User: The target is a CheY-like response regulator receiver domain protein from Novosphingobium.

Target sequence: MTATIKEPPLVLVVEDGLLVAMAIEDALLERGFGVQVATTLARAEEIITQNLPQAALLDLQLPDGHSVELARRLHEAGCRVAISSALDSGEVFESCHFAARFGKPASPDLLADWVASVTDAGMPNPACPSPGTG

Starting nanobody, numbered sequentially along the chain: QVQLVESGGGLVQAGGSLRLSCAASGSIFSDNVMGWYRQAPGKQRELVAAIDDEGSTKYADSVKGRFTISRDNAKNTVYLQMNSLKPGDTAVYYCNLYDSEDDIVGNYWGQGTQVTVSS

Here is the predicted structure of the unmutated complex.
Amino acid sequence: MTATIKEPPLVLVVEDGLLVAMAIEDALLERGFGVQVATTLARAEEIITQNLPQAALLDLQLPDGHSVELARRLHEAGCRVAISSALDSGEVFESCHFAARFGKPASPDLLADWVASVTDAGMPNPACPSPGTG
Amino acid sequence: QVQLVESGGGLVQAGGSLRLSCAASGSIFSDNVMGWYRQAPGKQRELVAAIDDEGSTKYADSVKGRFTISRDNAKNTVYLQMNSLKPGDTAVYYCNLYDSEDDIVGNYWGQGTQVTVSS
Repeated sequence: MTATIKEPPLVLVVEDGLLVAMAIEDALLERGFGVQVATTLARAEEIITQNLPQAALLDLQLPDGHSVELARRLHEAGCRVAISSALDSGEVFESCHFAARFGKPASPDLLADWVASVTDAGMPNPACPSPGTG
Repeated sequence: QVQLVESGGGLVQAGGSLRLSCAASGSIFSDNVMGWYRQAPGKQRELVAAIDDEGSTKYADSVKGRFTISRDNAKNTVYLQMNSLKPGDTAVYYCNLYDSEDDIVGNYWGQGTQVTVSS
């Protein structure tokens, strides 16, 4: 029986540097993910309205602000979130303890491996009795 | 709509050189990356080289020192100079445009040009 191949899980990448975004997309596509890329928070919000991703890779600093509020909304919706930042962004990360953290420059393969690991688990929230977000 | 047309592929002996060209036409925004990917039979497509509109470049480790990417922004054309070719460089080479339109990225591909390196 031919397998019922569903649409690949969607990963959102929010990154304003196109060479960086391209490298991340390549690593994700190599692992079988669907990818959409936005270069601003405003456009990322539009993408999310159309299709909630299973995981999101967010640059902390974008042309139209910090991605902290977007990260929180994605997390509350069940999306697995990682934030990439320069090392001097520690205080901003205190409000995003739910997100995986990667220092820049982050390896595209490392980011894609993280996505694979959190989407392979298939669980939006482990069996921990925390506030219920993953 | 964007179209990408590759040229310059062919058959060459190991140690030889080829120069690929790709002309992009249509609605192309100033903030973009042009590049070359390749795919050999039974293998995944891999990045070979990329160059952004400001001239910053990225190369696969397997081609560094042998391949050079360049672009002519006035012509929306990207070039790949391939020197010291090896049989392992045999693949279909695809031109790629990675273009930010209204802050959402579009990813456009040419039809590919065959490069065959004989031993």

Advisor: All structures and binding changes discussed here are a model's predictions, not measurements.

User: In the first round, the binder's CDR3 residue Y98 lies against target L18, A21 and M22, and hydrogen-bonds to E25 and the A21 backbone. Does Y98→M impair binding?

Advisor: Yes, predicted binding is severely impaired, and the binder cannot be placed reliably. Methionine lacks both the ring and the hydroxyl, so it probably cannot combine packing and hydrogen bonding on this helix. The starting sequence remains the working design.

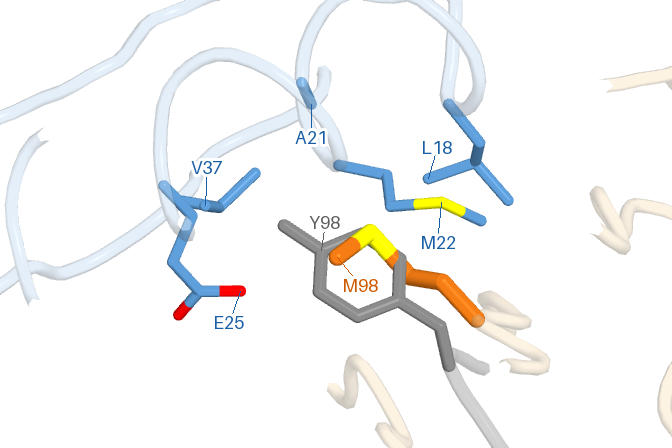
Y98→M, with the old side chain gray, the new one orange, and target L18, A21, M22, E25 and V37 blue. The close-ups each come from a single predicted structure, whose polar contacts are dashed; some don't hold up in repeat predictions, and the text doesn't count them.

User: D102 in CDR3 holds target R43 through a salt bridge and a backbone hydrogen bond. What verdict would you give D102→E?

Advisor: Neutral; predicted binding is flat. Glutamate keeps both interactions, and binder I104 gains contact with target I47. Either acid seems able to reach the flexible arginine, and D102 stays.

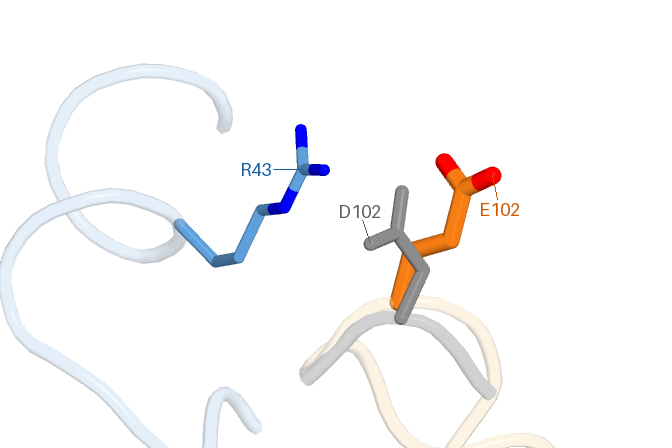
D102→E beside target R43.

User: D31 in CDR1 rests on target L18. Should D31→Y go into affinity maturation?

Advisor: No; it is predicted to undermine binding badly. No dependable pose emerges, perhaps because an aromatic ring is too bulky for this spot beside L18.

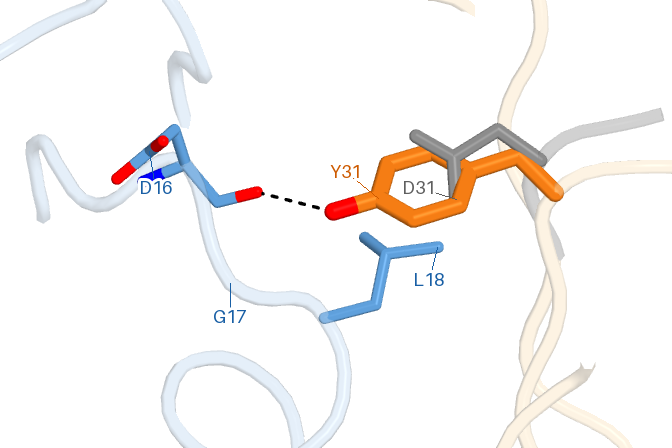
D31→Y near target D16, G17 and L18.

User: K58 in CDR2 grazes target A23, while S100 in CDR3 sits against L18. Up, down or flat: how does K58→R/S100→D affect binding?

Advisor: Down, in the prediction. The binder adopts a different pose, with its R58 against target F102 and L110 and hydrogen-bonded to the R101 backbone, and its D100 against target V20. This round cannot tell which change is responsible, and the pair is dropped.

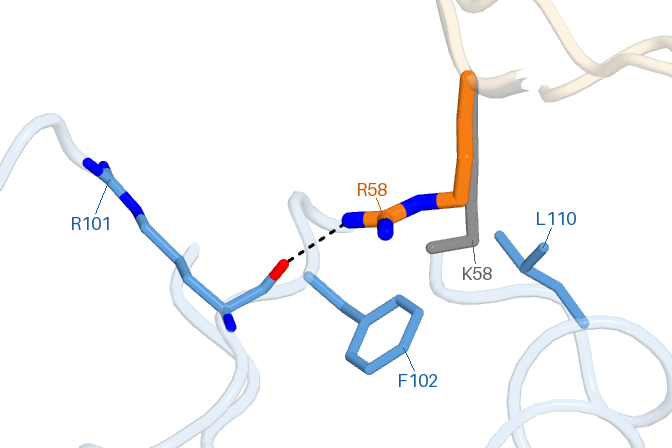
K58→R near target R101, F102 and L110, with the old binder laid onto the new pose.

User: Binder S100 therefore still touches target L18. Does S100→F reduce binding?

Advisor: Yes, it sharply reduces predicted binding, leaving no trustworthy pose. Phenylalanine often pairs well with leucine, but there is probably too little room here for a ring.

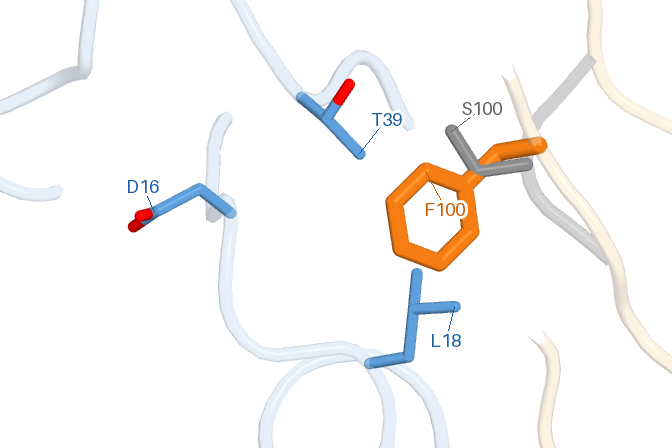
S100→F laid onto the earlier pose, with target D16, L18 and T39.

User: V33 in CDR1 nestles among target L18, L19 and M22. Does V33→I impair binding?

Advisor: Yes, modelled binding is greatly impaired, and the binder's placement becomes uncertain. Isoleucine adds only one carbon, which suggests that valine already fills the space over this hydrophobic patch.

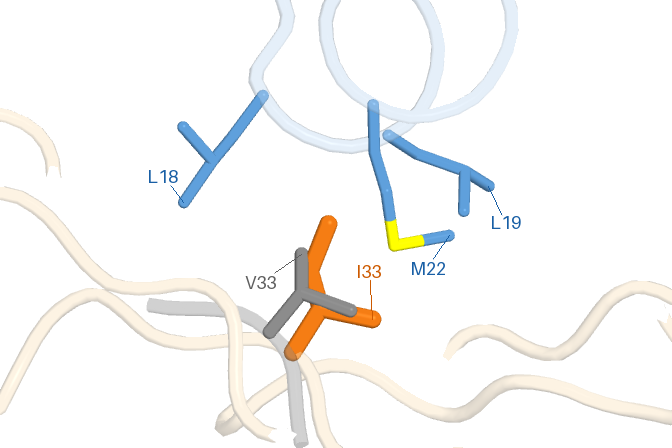
V33→I with target L18, L19 and M22.

User: N32 in CDR1 only brushes target L18. What is your verdict on N32→L?

Advisor: Unfavourable; predicted binding goes down. Leucine makes the same marginal contact, so the contacts do not explain the loss.

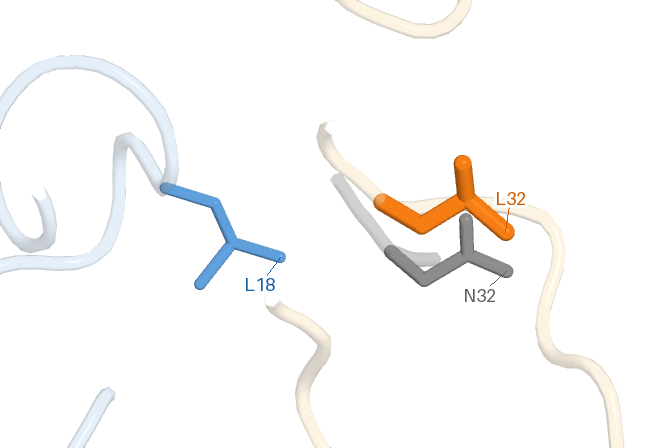
N32→L near target L18.

User: Back to binder Y98, with its packing on target L18, A21 and M22 and its hydrogen bonds to A21 and E25. Should Y98→T be taken forward?

Advisor: No; it is expected to weaken binding drastically, and the model finds no convincing pose. Threonine has a hydroxyl but little reach. Together with the methionine result, this suggests the site needs tyrosine's broad ring and polar tip.

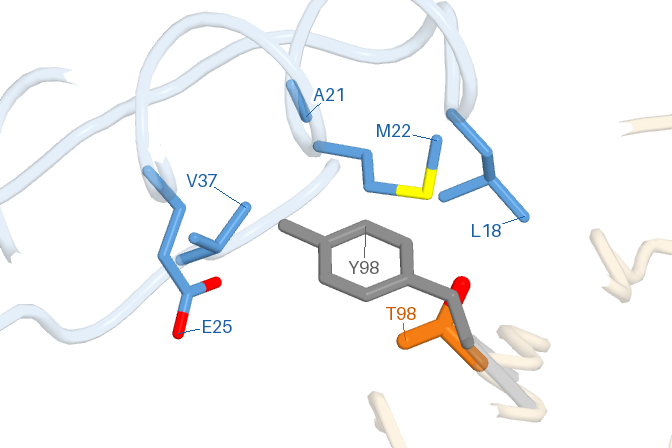
Y98→T laid onto the earlier pose, with target L18, A21, M22, E25 and V37.

User: D103 in CDR3 hydrogen-bonds to target T39 through both backbone and side chain, and leans on T40 and R43. Is binding up, down or flat with D103→Y?

Advisor: Flat, as modelled. Tyrosine loses the T39 bonds but still lies against T40 and R43, where its larger surface may compensate. The working design keeps D103.

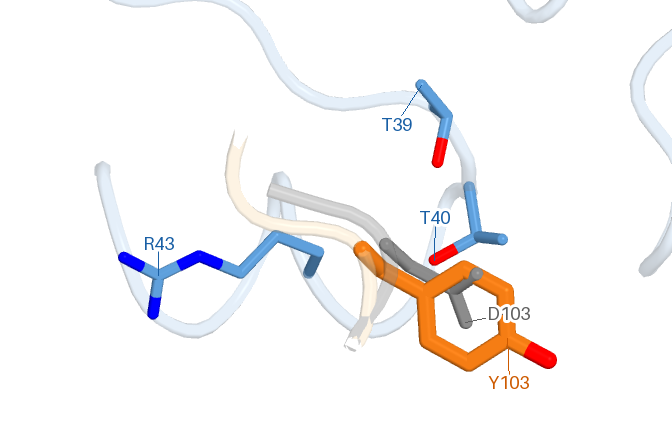
D103→Y with target T39, T40 and R43.

User: Binder D31 and S100 both contact target L18. Does D31→N/S100→A reduce binding?

Advisor: No, it increases predicted binding, and both changes enter the working design. N31 and A100 still touch L18, while framework Y37 replaces L47 in contacting target M22. Shedding a charge and a hydroxyl without adding bulk may suit the leucine, though neither change can be credited alone.

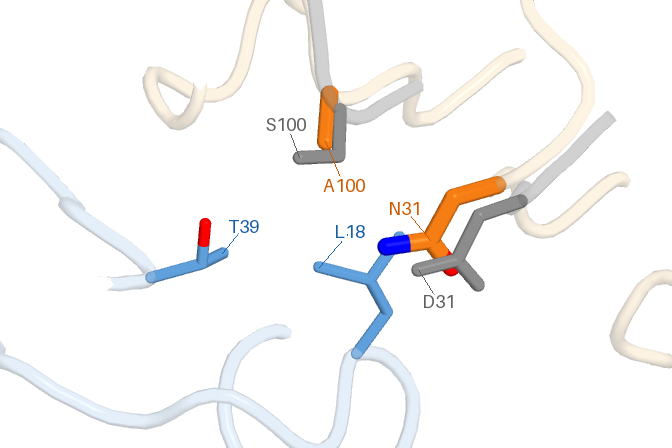
D31→N/S100→A with target L18 and T39.

User: In this new working design, D103 still bonds to target T39 and rests against T40 and R43. Does D103→R impair binding?

Advisor: Yes, computed binding is heavily impaired. Arginine trades those contacts for a salt bridge to target E46. Since tyrosine loses the T39 bonds without penalty, the likelier problem is a positive charge beside target R43.

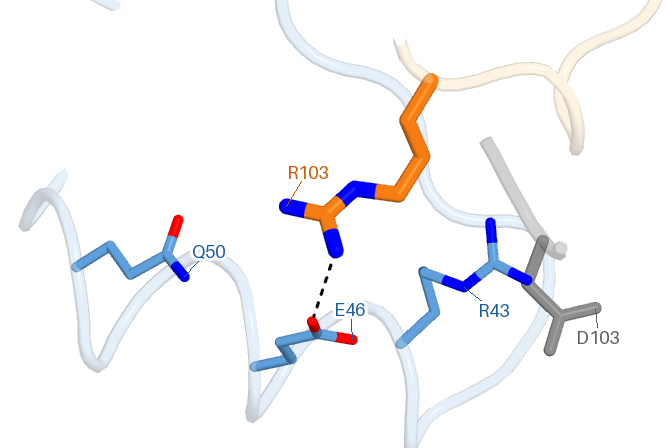
D103→R near target R43, E46 and Q50, with the old binder laid onto the new pose.

User: I104 in CDR3 also lies against target R43. How would you judge I104→W?

Advisor: Unfavourable; modelled binding falls. Tryptophan hardly reaches R43 despite its size, so its rigid rings probably cannot settle where isoleucine fits. I104 stays.

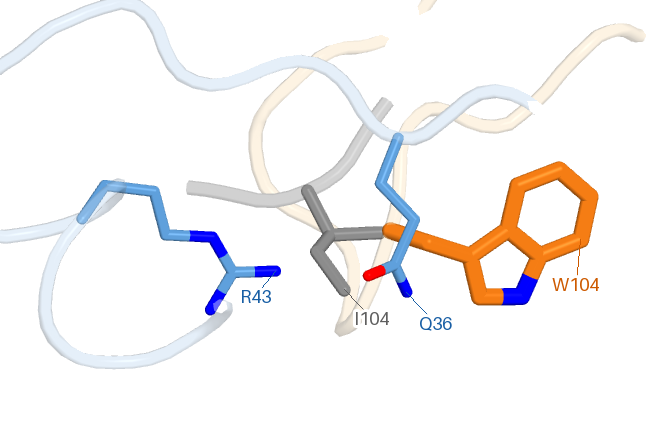
I104→W near target Q36 and R43, with the old binder laid onto the new pose.

User: V105 in CDR3 sits against V37 on a target strand, and their backbones share a hydrogen bond. Should V105→M go into affinity maturation?

Advisor: No; predicted binding suffers greatly, and no pose is well supported. Branched valine favours an extended backbone, so the longer, more flexible methionine may disrupt this strand-like pairing.

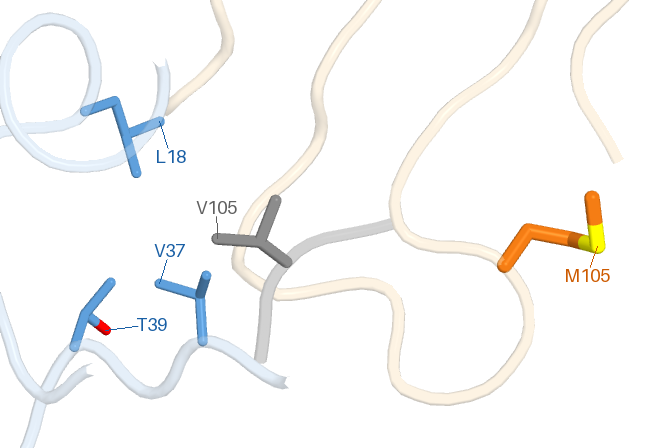
V105→M laid onto the earlier pose, with target L18, V37 and T39.

User: N107 in CDR3 makes only glancing contact with target E25. Up, down or flat for N107→R?

Advisor: Up, by prediction, so R107 joins the working design. It forms salt bridges with target E25 and D26, while the framework contact with M22 passes from Y37 back to L47. Arginine's length and positive charge probably let it engage acids that asparagine leaves largely unused.

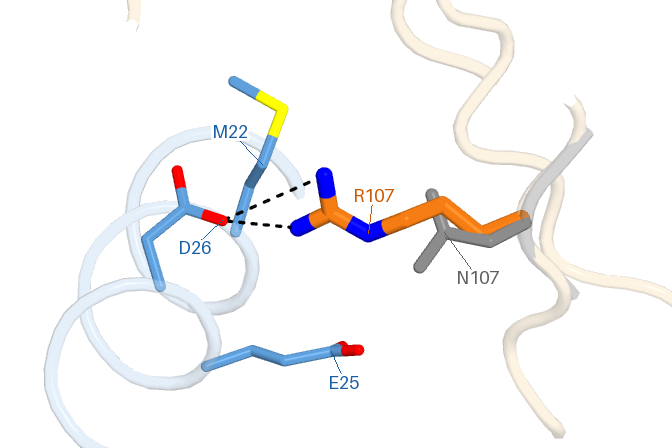
N107→R with target M22, E25 and D26.

User: D99 in CDR3 has no consistent contact with the target. Does D99→Q reduce binding?

Advisor: No, computed binding increases, and Q99 is carried forward. It only skims target L18, while binder L47 and D52 lose their contacts with M22 and L19, respectively. The contacts do not explain the gain, although removing a negative charge might help against an acidic target.

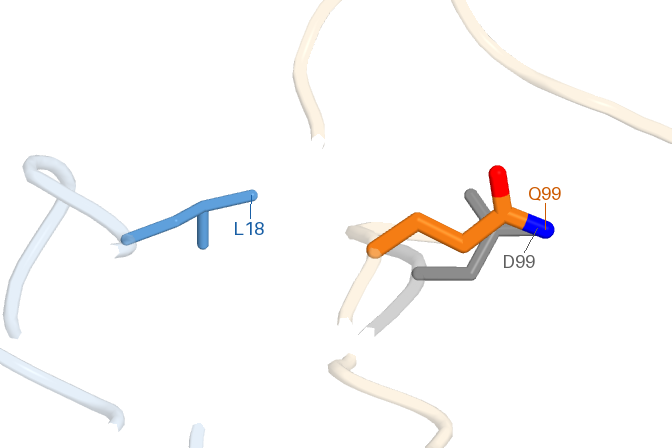
D99→Q near target L18.

User: S56 in CDR2 lightly touches target L19. Does S56→N impair binding?

Advisor: No; predicted binding is left intact. Asparagine is just as peripheral, which probably explains why the swap matters little. The working design retains S56.

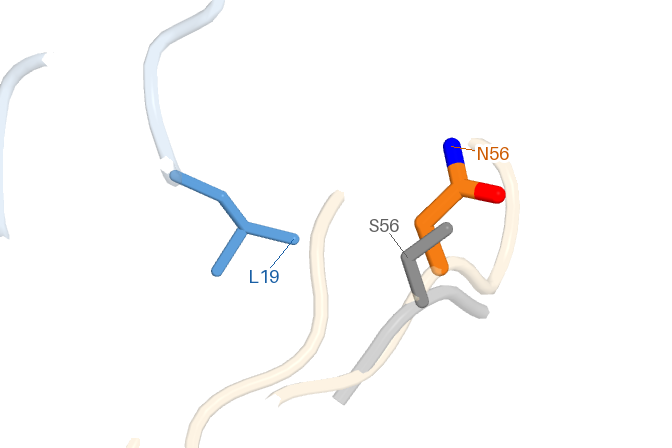
S56→N near target L19.

User: Binder A100 rests against target L18. What verdict would you give A100→D?

Advisor: Favourable; predicted binding goes up, and the change is kept. Aspartate preserves the L18 contact and adds packing and a hydrogen bond with target T39. The side chain of binder D103 switches its bond from T39 to T40, and binder D52 regains target L19. A short acceptor seems to suit this threonine-bearing loop. The earlier loss with K58→R/S100→D may therefore reflect R58 or the different surrounding sequence.

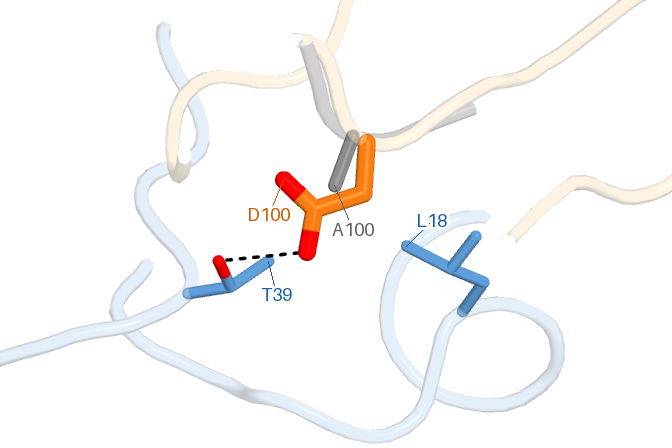
A100→D with target L18 and T39.

User: Which design is best overall?

Advisor: The working design carrying D31→N/D99→Q/S100→D/N107→R. Its predicted binding is far better than the starting nanobody's, and its interface is modelled with confidence.

Final sequence: QVQLVESGGGLVQAGGSLRLSCAASGSIFSNNVMGWYRQAPGKQRELVAAIDDEGSTKYADSVKGRFTISRDNAKNTVYLQMNSLKPGDTAVYYCNLYQDEDDIVGRYWGQGTQVTVSS

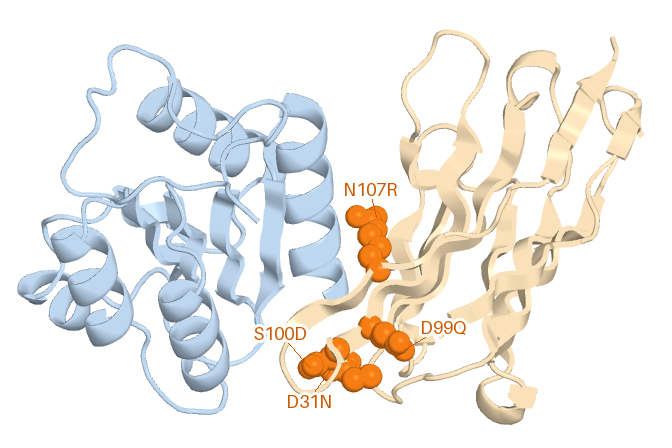
The whole final complex, with the target pale blue, the binder pale orange and the side chains that differ from the start as orange spheres.

User: What does this target want from a binder?

Advisor: The predictions favour a close fit over the target's hydrophobic L18, L19, A21 and M22. That means valine at binder position 33 and tyrosine at 98, which also hydrogen-bonds to target E25. Compact residues suit the rim around L18: asparagine at 31 and, in this sequence, aspartate at 100, reaching target T39.

They also favour matched charges. Binder R107 meets target E25 and D26, with framework Y37 bonding to D26, while either acid at 102 pairs with target R43. Further along CDR3, D103 follows the target's T39 and T40, though tyrosine is tolerated there; I104 covers R43 and I47; and V105 pairs with the strand at V37.

The predictions argue against aromatic bulk at binder positions 31, 100 and 104, longer side chains at 33 and 105, leucine at 32, losing the tyrosine at 98, and a positive charge at 103.